The target is cytidine deaminase: MTGPVADWDALRAAARAALAHSYSPYSNFPVGAAALVEDGRVVSGANVENASYGVTLCAECTLVGQLQMTGGGRLVAFACVDAVGNVLMPCGRCRQLLYEFGGPDLLVDSPRGVVPMTEVLPDAFGPHDLTDPARKNPGEAPQ

The starting binder is a nanobody, numbered sequentially along its chain: DVQLQASGGGSVQAGGSLRLSCVASQNNIFSKSAGWYRQVPGSQRERVALIANKFIVYAGSVEGRFTISRDNAKNSIYLQMNNLKPEDSAVYYCRALNGQEYWGQGTQVTVSS

All structures and binding outcomes here are computed predictions, and none has been measured.

## Step 1: L97F

The binder's Leu97, in CDR3, rests against the target's Glu38 and Asp39. With phenylalanine there, the design is predicted to bind much worse than the baseline, our starting sequence. No reliable binding arrangement emerges, perhaps because a rigid ring cannot fit where leucine does.

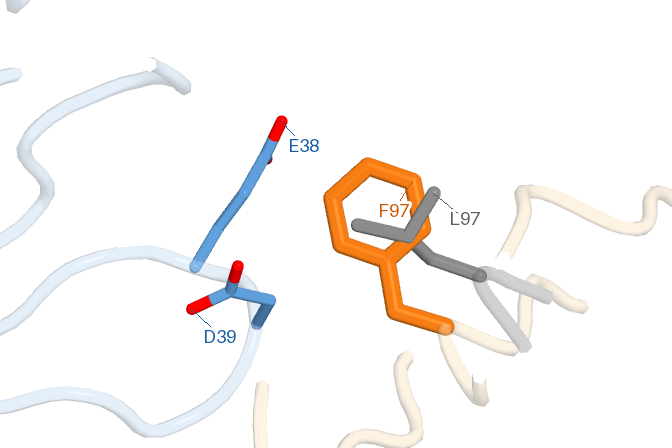
L97F beside the target's Glu38 and Asp39, with the old side chain gray, the new one orange and target residues blue. Only one of the repeated predictions is pictured each time, with dashes for its possible hydrogen bonds; the discussion ignores those that don't recur across predictions.

## Step 2: S33P

In CDR1, Ser33 hydrogen-bonds to the backbone of the target's Glu38. Swapping it for proline has a negative predicted effect. Proline touches the target's Asp39, while the binder's Leu97 loses that contact. The hydrogen bond is gone too, a likely cost of having no hydroxyl.

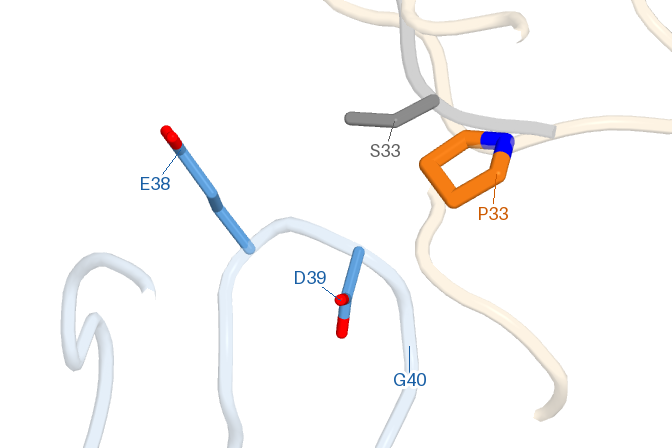
S33P with the target's Glu38, Asp39 and Gly40.

## Step 3: S33D

This swap replaces the same serine, and its bond to the target backbone, with aspartate. The predicted effect is strongly negative, and the binder cannot be placed with any certainty. Aspartate's negative charge is probably unwelcome beside the target's acidic Glu38 and Asp39.

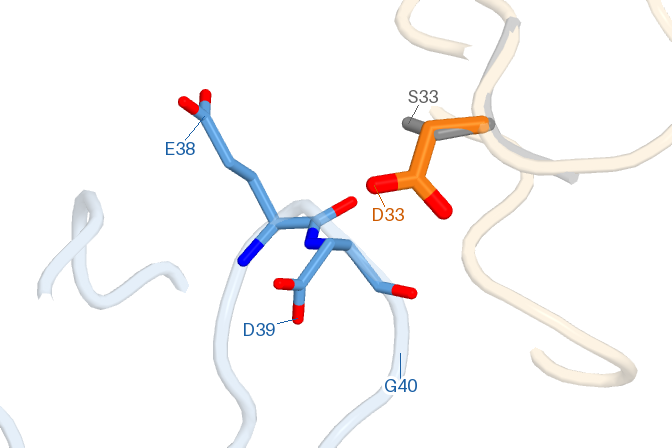
S33D laid onto the earlier design's pose, near the target's Glu38, Asp39 and Gly40.

## Step 4: L50Y

Leu50, in CDR2, lies against the target's Glu38 and Val76. The tyrosine version is predicted to bind worse. It stays against Glu38 and adds a hydrogen bond to that residue's backbone, but loses Val76. The new bond apparently does not repay the lost hydrophobic contact.

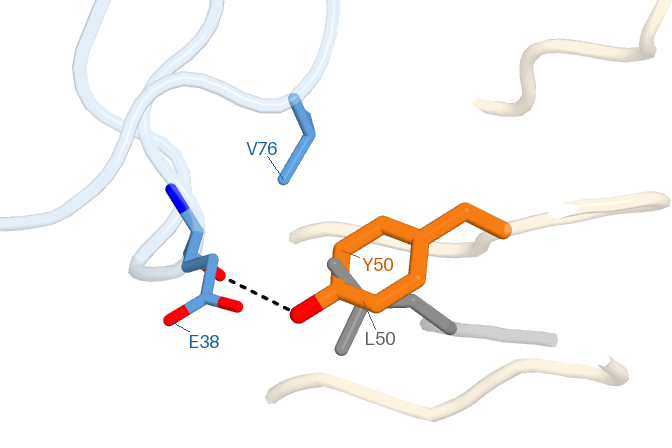
L50Y with the target's Glu38 and Val76.

## Step 5: Y58G

The binder's Tyr58 only brushes the target's Thr2 and Leu107. Replace it with glycine, and the predicted effect is negative. Glycine makes similarly faint contact with Pro4 and Leu107, so the contacts explain little. Added flexibility in CDR2 is one possibility.

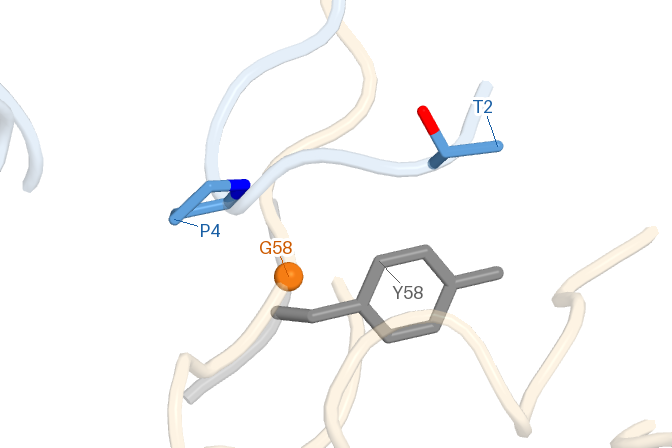
Y58G near the target's Thr2 and Pro4.

## Step 6: L97R

Arginine now takes the place of Leu97, next to the target's Glu38 and Asp39. This design is predicted to bind far worse, with no dependable model of the complex. The charges look complementary, but taken with phenylalanine, the result suggests little room for larger side chains.

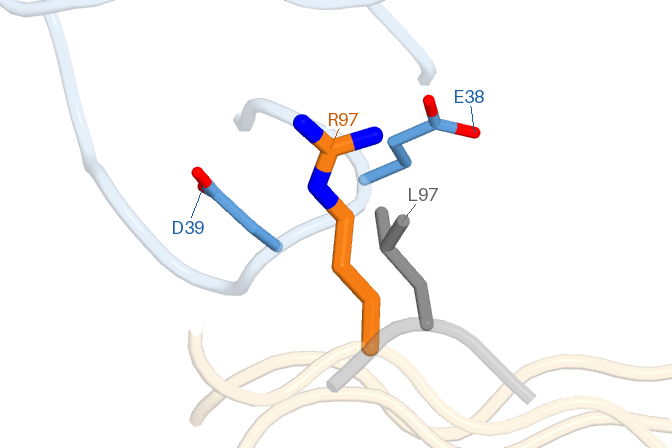
L97R beside the target's Glu38 and Asp39.

## Step 7: S33T

Threonine adds a methyl group at Ser33, the binder's hydrogen-bond partner for the target's Glu38 backbone. Predicted binding is about the same, and the baseline keeps serine. The bond survives, although the binder's Leu97 slips off the target's Asp39. Alongside proline and aspartate, this points to the hydroxyl as the useful feature.

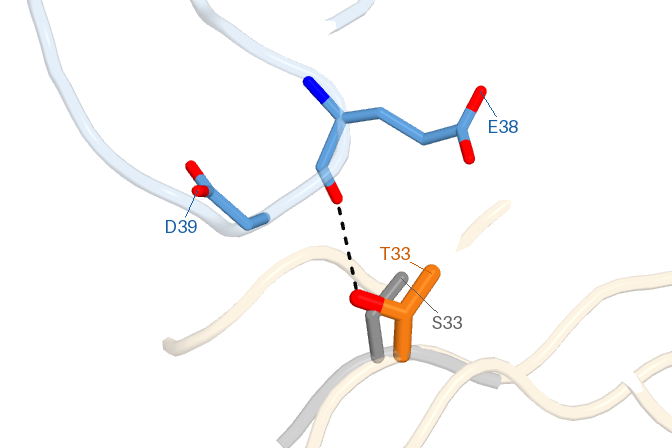
S33T with the target's Glu38 and Asp39.

## Step 8: V57M

Val57, in CDR2, sits against the target's Leu107. Methionine here has a large negative predicted effect. It reaches Val76 as well as Leu107, but the binder's Leu50 loses the target's Glu38, and its Phe55 loses Val42. The longer side chain may be crowding its neighbors out of position.

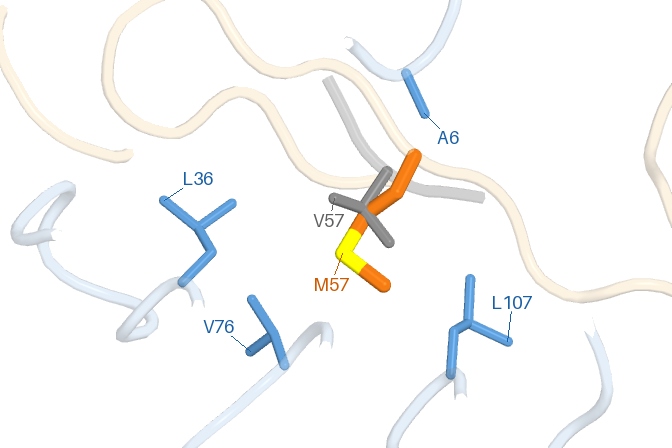
V57M among the target's Ala6, Leu36, Val76 and Leu107.

## Step 9: R95N

Arg95, in CDR3, forms a salt bridge with the target's Glu38. With asparagine instead, the nanobody is predicted to bind worse. Asn95 has no lasting contact with the target, and the binder's Glu101 now sits near Glu38. An attraction seems to have been traded for a repulsion.

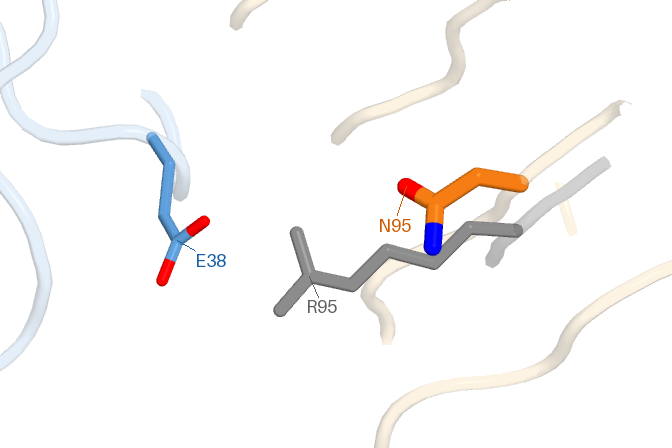
R95N with the target's Glu38.

## Step 10: R95K

Lysine is next to replace Arg95, the partner of the target's Glu38. The predicted effect is positive, and R95K joins the baseline. The salt bridge remains, and the binder's Tyr37 gains a hydrogen bond to Glu38. Lysine's smaller tip may supply the charge while leaving more room around the glutamate.

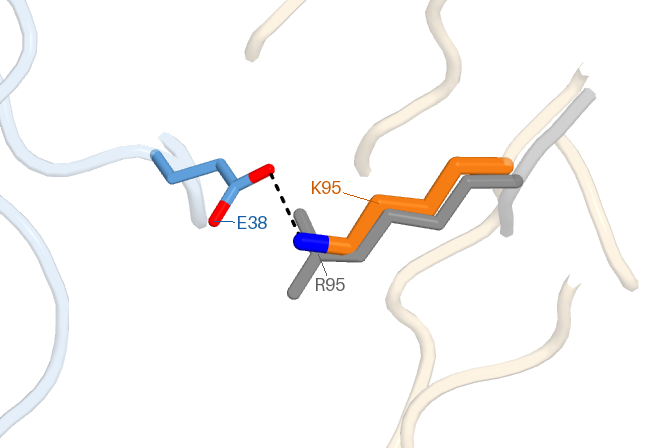
R95K with the target's Glu38.

## Step 11: F55H

Phe55, in CDR2, nestles against the target's Asp7, Leu36 and Val42. Histidine in its place is predicted to bind much worse than the new baseline. Only the Leu36 contact remains. A smaller, more polar ring probably covers this largely hydrophobic patch poorly.

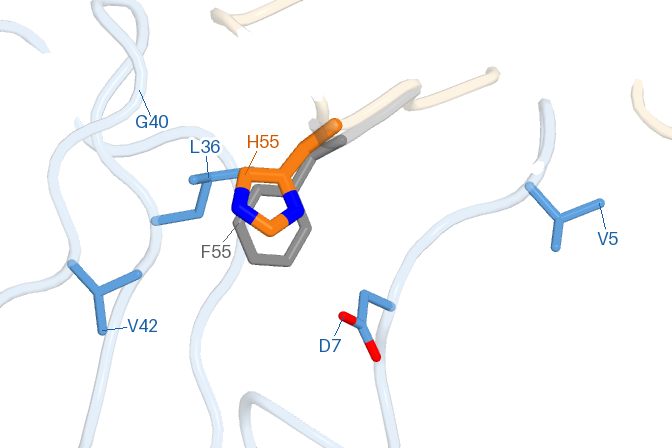
F55H with the target's Val5, Asp7, Leu36, Gly40 and Val42.

## Step 12: A52N

The binder's Ala52 just grazes the target's Val37, Glu38 and Gly40. With asparagine, the design is predicted to bind better, so the baseline now carries R95K/A52N.

Asn52 hydrogen-bonds to the Glu38 backbone and leans on Asp39, probably putting an underused position to work. Its neighbors adjust. The binder's Lys54 takes over from Asn53 against the target's Gly40, while its Phe55 gains Ala6 and Gly40 and leaves Asp7. The bond from the binder's Tyr37 to Glu38 disappears, so it seems dispensable.

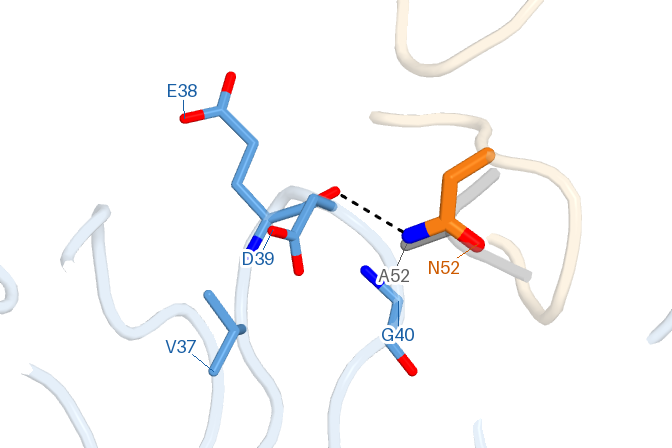
A52N beside the target's Val37, Glu38, Asp39 and Gly40.

## Step 13: I56Y

In the baseline, Ile56 of CDR2 lies along the target's Thr2 and Gly3 and makes backbone-to-backbone hydrogen bonds with Pro4 and Ala6. For tyrosine, the predicted effect is sharply negative.

The binder shifts, leaving Tyr56 only skimming Pro4, Val5 and Ala6. Its Arg70 loses a backbone bond to the target's Met1, its Asn52 leaves Asp39, and its Glu101 nears the like-charged Glu38. Isoleucine's branched shape favors an extended backbone, and the bulkier ring may upset this pairing with the target's N-terminus.

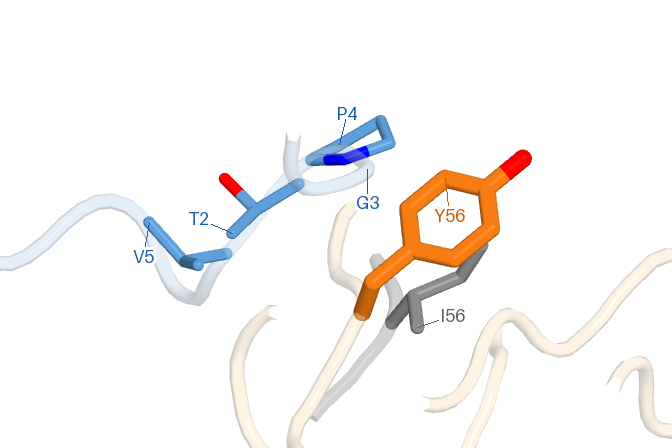
I56Y along the target's Thr2, Gly3, Pro4 and Val5.

## Step 14: I51L

Ile51, in CDR2, has only glancing contact with the target's Met1 and Thr2. Its isomer leucine is predicted to bind worse. Leu51 still brushes Met1, and so small a contact change hardly explains the result. The branching may matter for the shape of CDR2 itself.

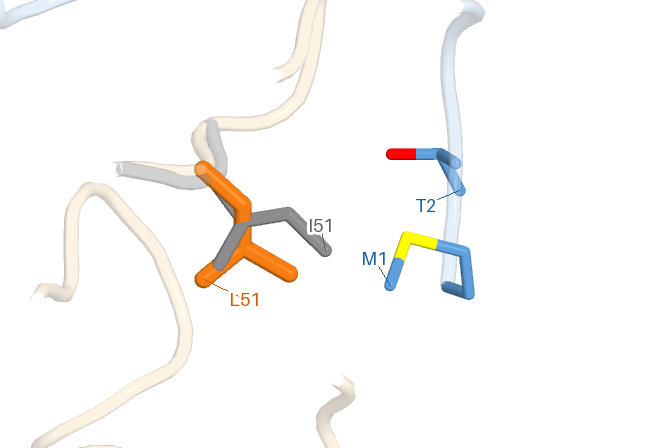
I51L near the target's Met1 and Thr2.

## Step 15: V57W

In this baseline, the binder's Val57 lightly touches the target's Ala6, Val76 and Leu107. Tryptophan brings a large negative predicted effect. It presses against Val76 and Leu107 and hydrogen-bonds to the Val76 backbone. However, the binder's Arg47 loses a bond to the target's Asp105 backbone and approaches the positively charged Arg74. As with methionine, extra bulk seems to disturb other contacts.

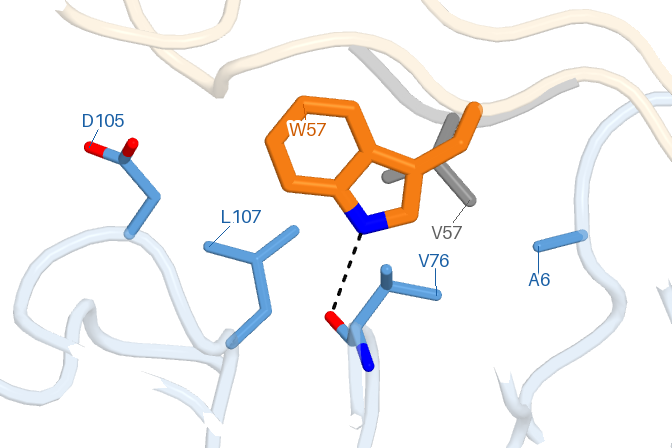
V57W among the target's Ala6, Val76, Asp105 and Leu107.

## Step 16: F55W

The binder's Phe55 now contacts the target's Ala6, Leu36, Gly40 and Val76. Enlarge it to tryptophan, and the design is predicted to bind worse. Trp55 keeps Ala6 and Leu36 and reaches Leu11, but gives up Gly40 and Val76. The binder's Asn52 also leaves the target's Asp39, and its Glu101 nears Glu38. The larger ring probably cannot sit the same way.

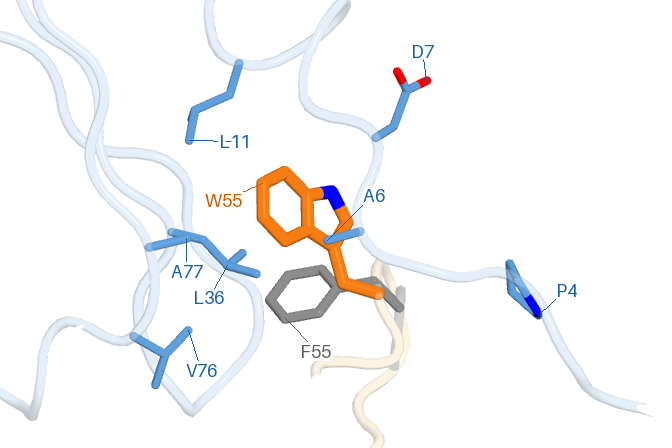
F55W with target residues including Ala6, Leu11, Leu36 and Val76.

## Step 17: F55I

Isoleucine replaces the Phe55 ring that meets the target's Ala6, Leu36, Gly40 and Val76. The predicted effect is heavily negative, and no trustworthy docking emerges. Together with histidine and tryptophan, this suggests that the patch needs a flat, nonpolar ring of about phenylalanine's size.

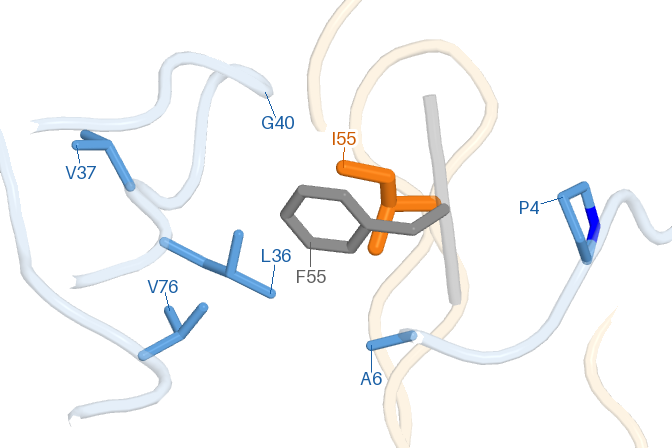
F55I laid onto the earlier design's pose, with target residues including Ala6, Leu36, Gly40 and Val76.

## Step 18: V57F

Phenylalanine replaces Val57, with its light touch on the target's Ala6, Val76 and Leu107. This version is predicted to bind far worse.

Phe57 meets the target's Trp8, Ala77 and Leu107. The binder's Arg47 trades a bond to the Asp105 backbone for a salt bridge with that residue and nears the like-charged Arg74. The binder's Phe55 loses Val76, and its Ile56 moves from Thr2 to Val5. Again, a larger side chain appears to gain contacts at its neighbors' expense.

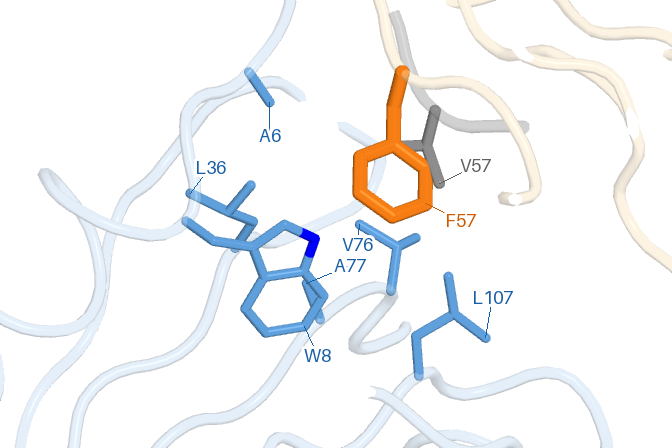
V57F with target residues including Trp8, Val76, Ala77 and Leu107.

## What this target wants

The best design is A52N/R95K, which has a confidently modelled interface and is predicted to bind far better than the start: DVQLQASGGGSVQAGGSLRLSCVASQNNIFSKSAGWYRQVPGSQRERVALINNKFIVYAGSVEGRFTISRDNAKNSIYLQMNNLKPEDSAVYYCKALNGQEYWGQGTQVTVSS

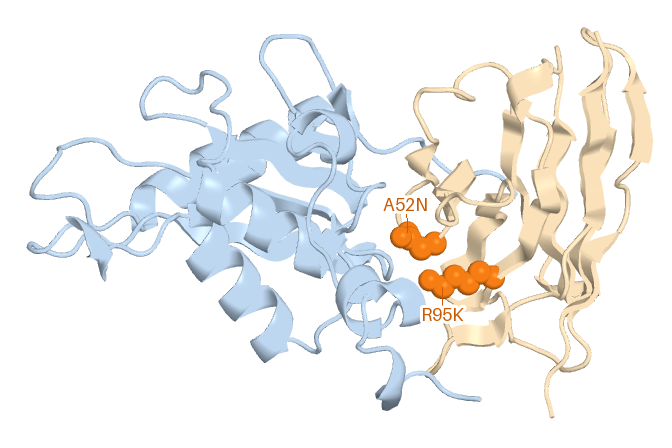
The final complex, with the target pale blue, the binder pale orange and side chains that differ from the start as orange spheres.

Around the target's Glu38, the predictions favor a positive charge at binder position 95, with lysine ahead of arginine. They also favor hydrogen bonds to the Glu38 backbone from serine or threonine at 33 and asparagine at 52. Leucine is preferred at both 50 and 97.

On the hydrophobic patch around the target's Leu36 and Val76, they favor phenylalanine at binder position 55 and a compact valine at 57. The binder's Ile56 and Arg70 pair with the backbone of the target's N-terminus, while Arg47 holds Asp105. Ile51 and Tyr58 appear worth keeping despite their slight contacts.

The predictions argue against extra bulk at 50, 56, 57 and 97, against proline or an acidic residue at 33, and against removing the charge at 95. They favor new contacts that leave the main existing ones in place.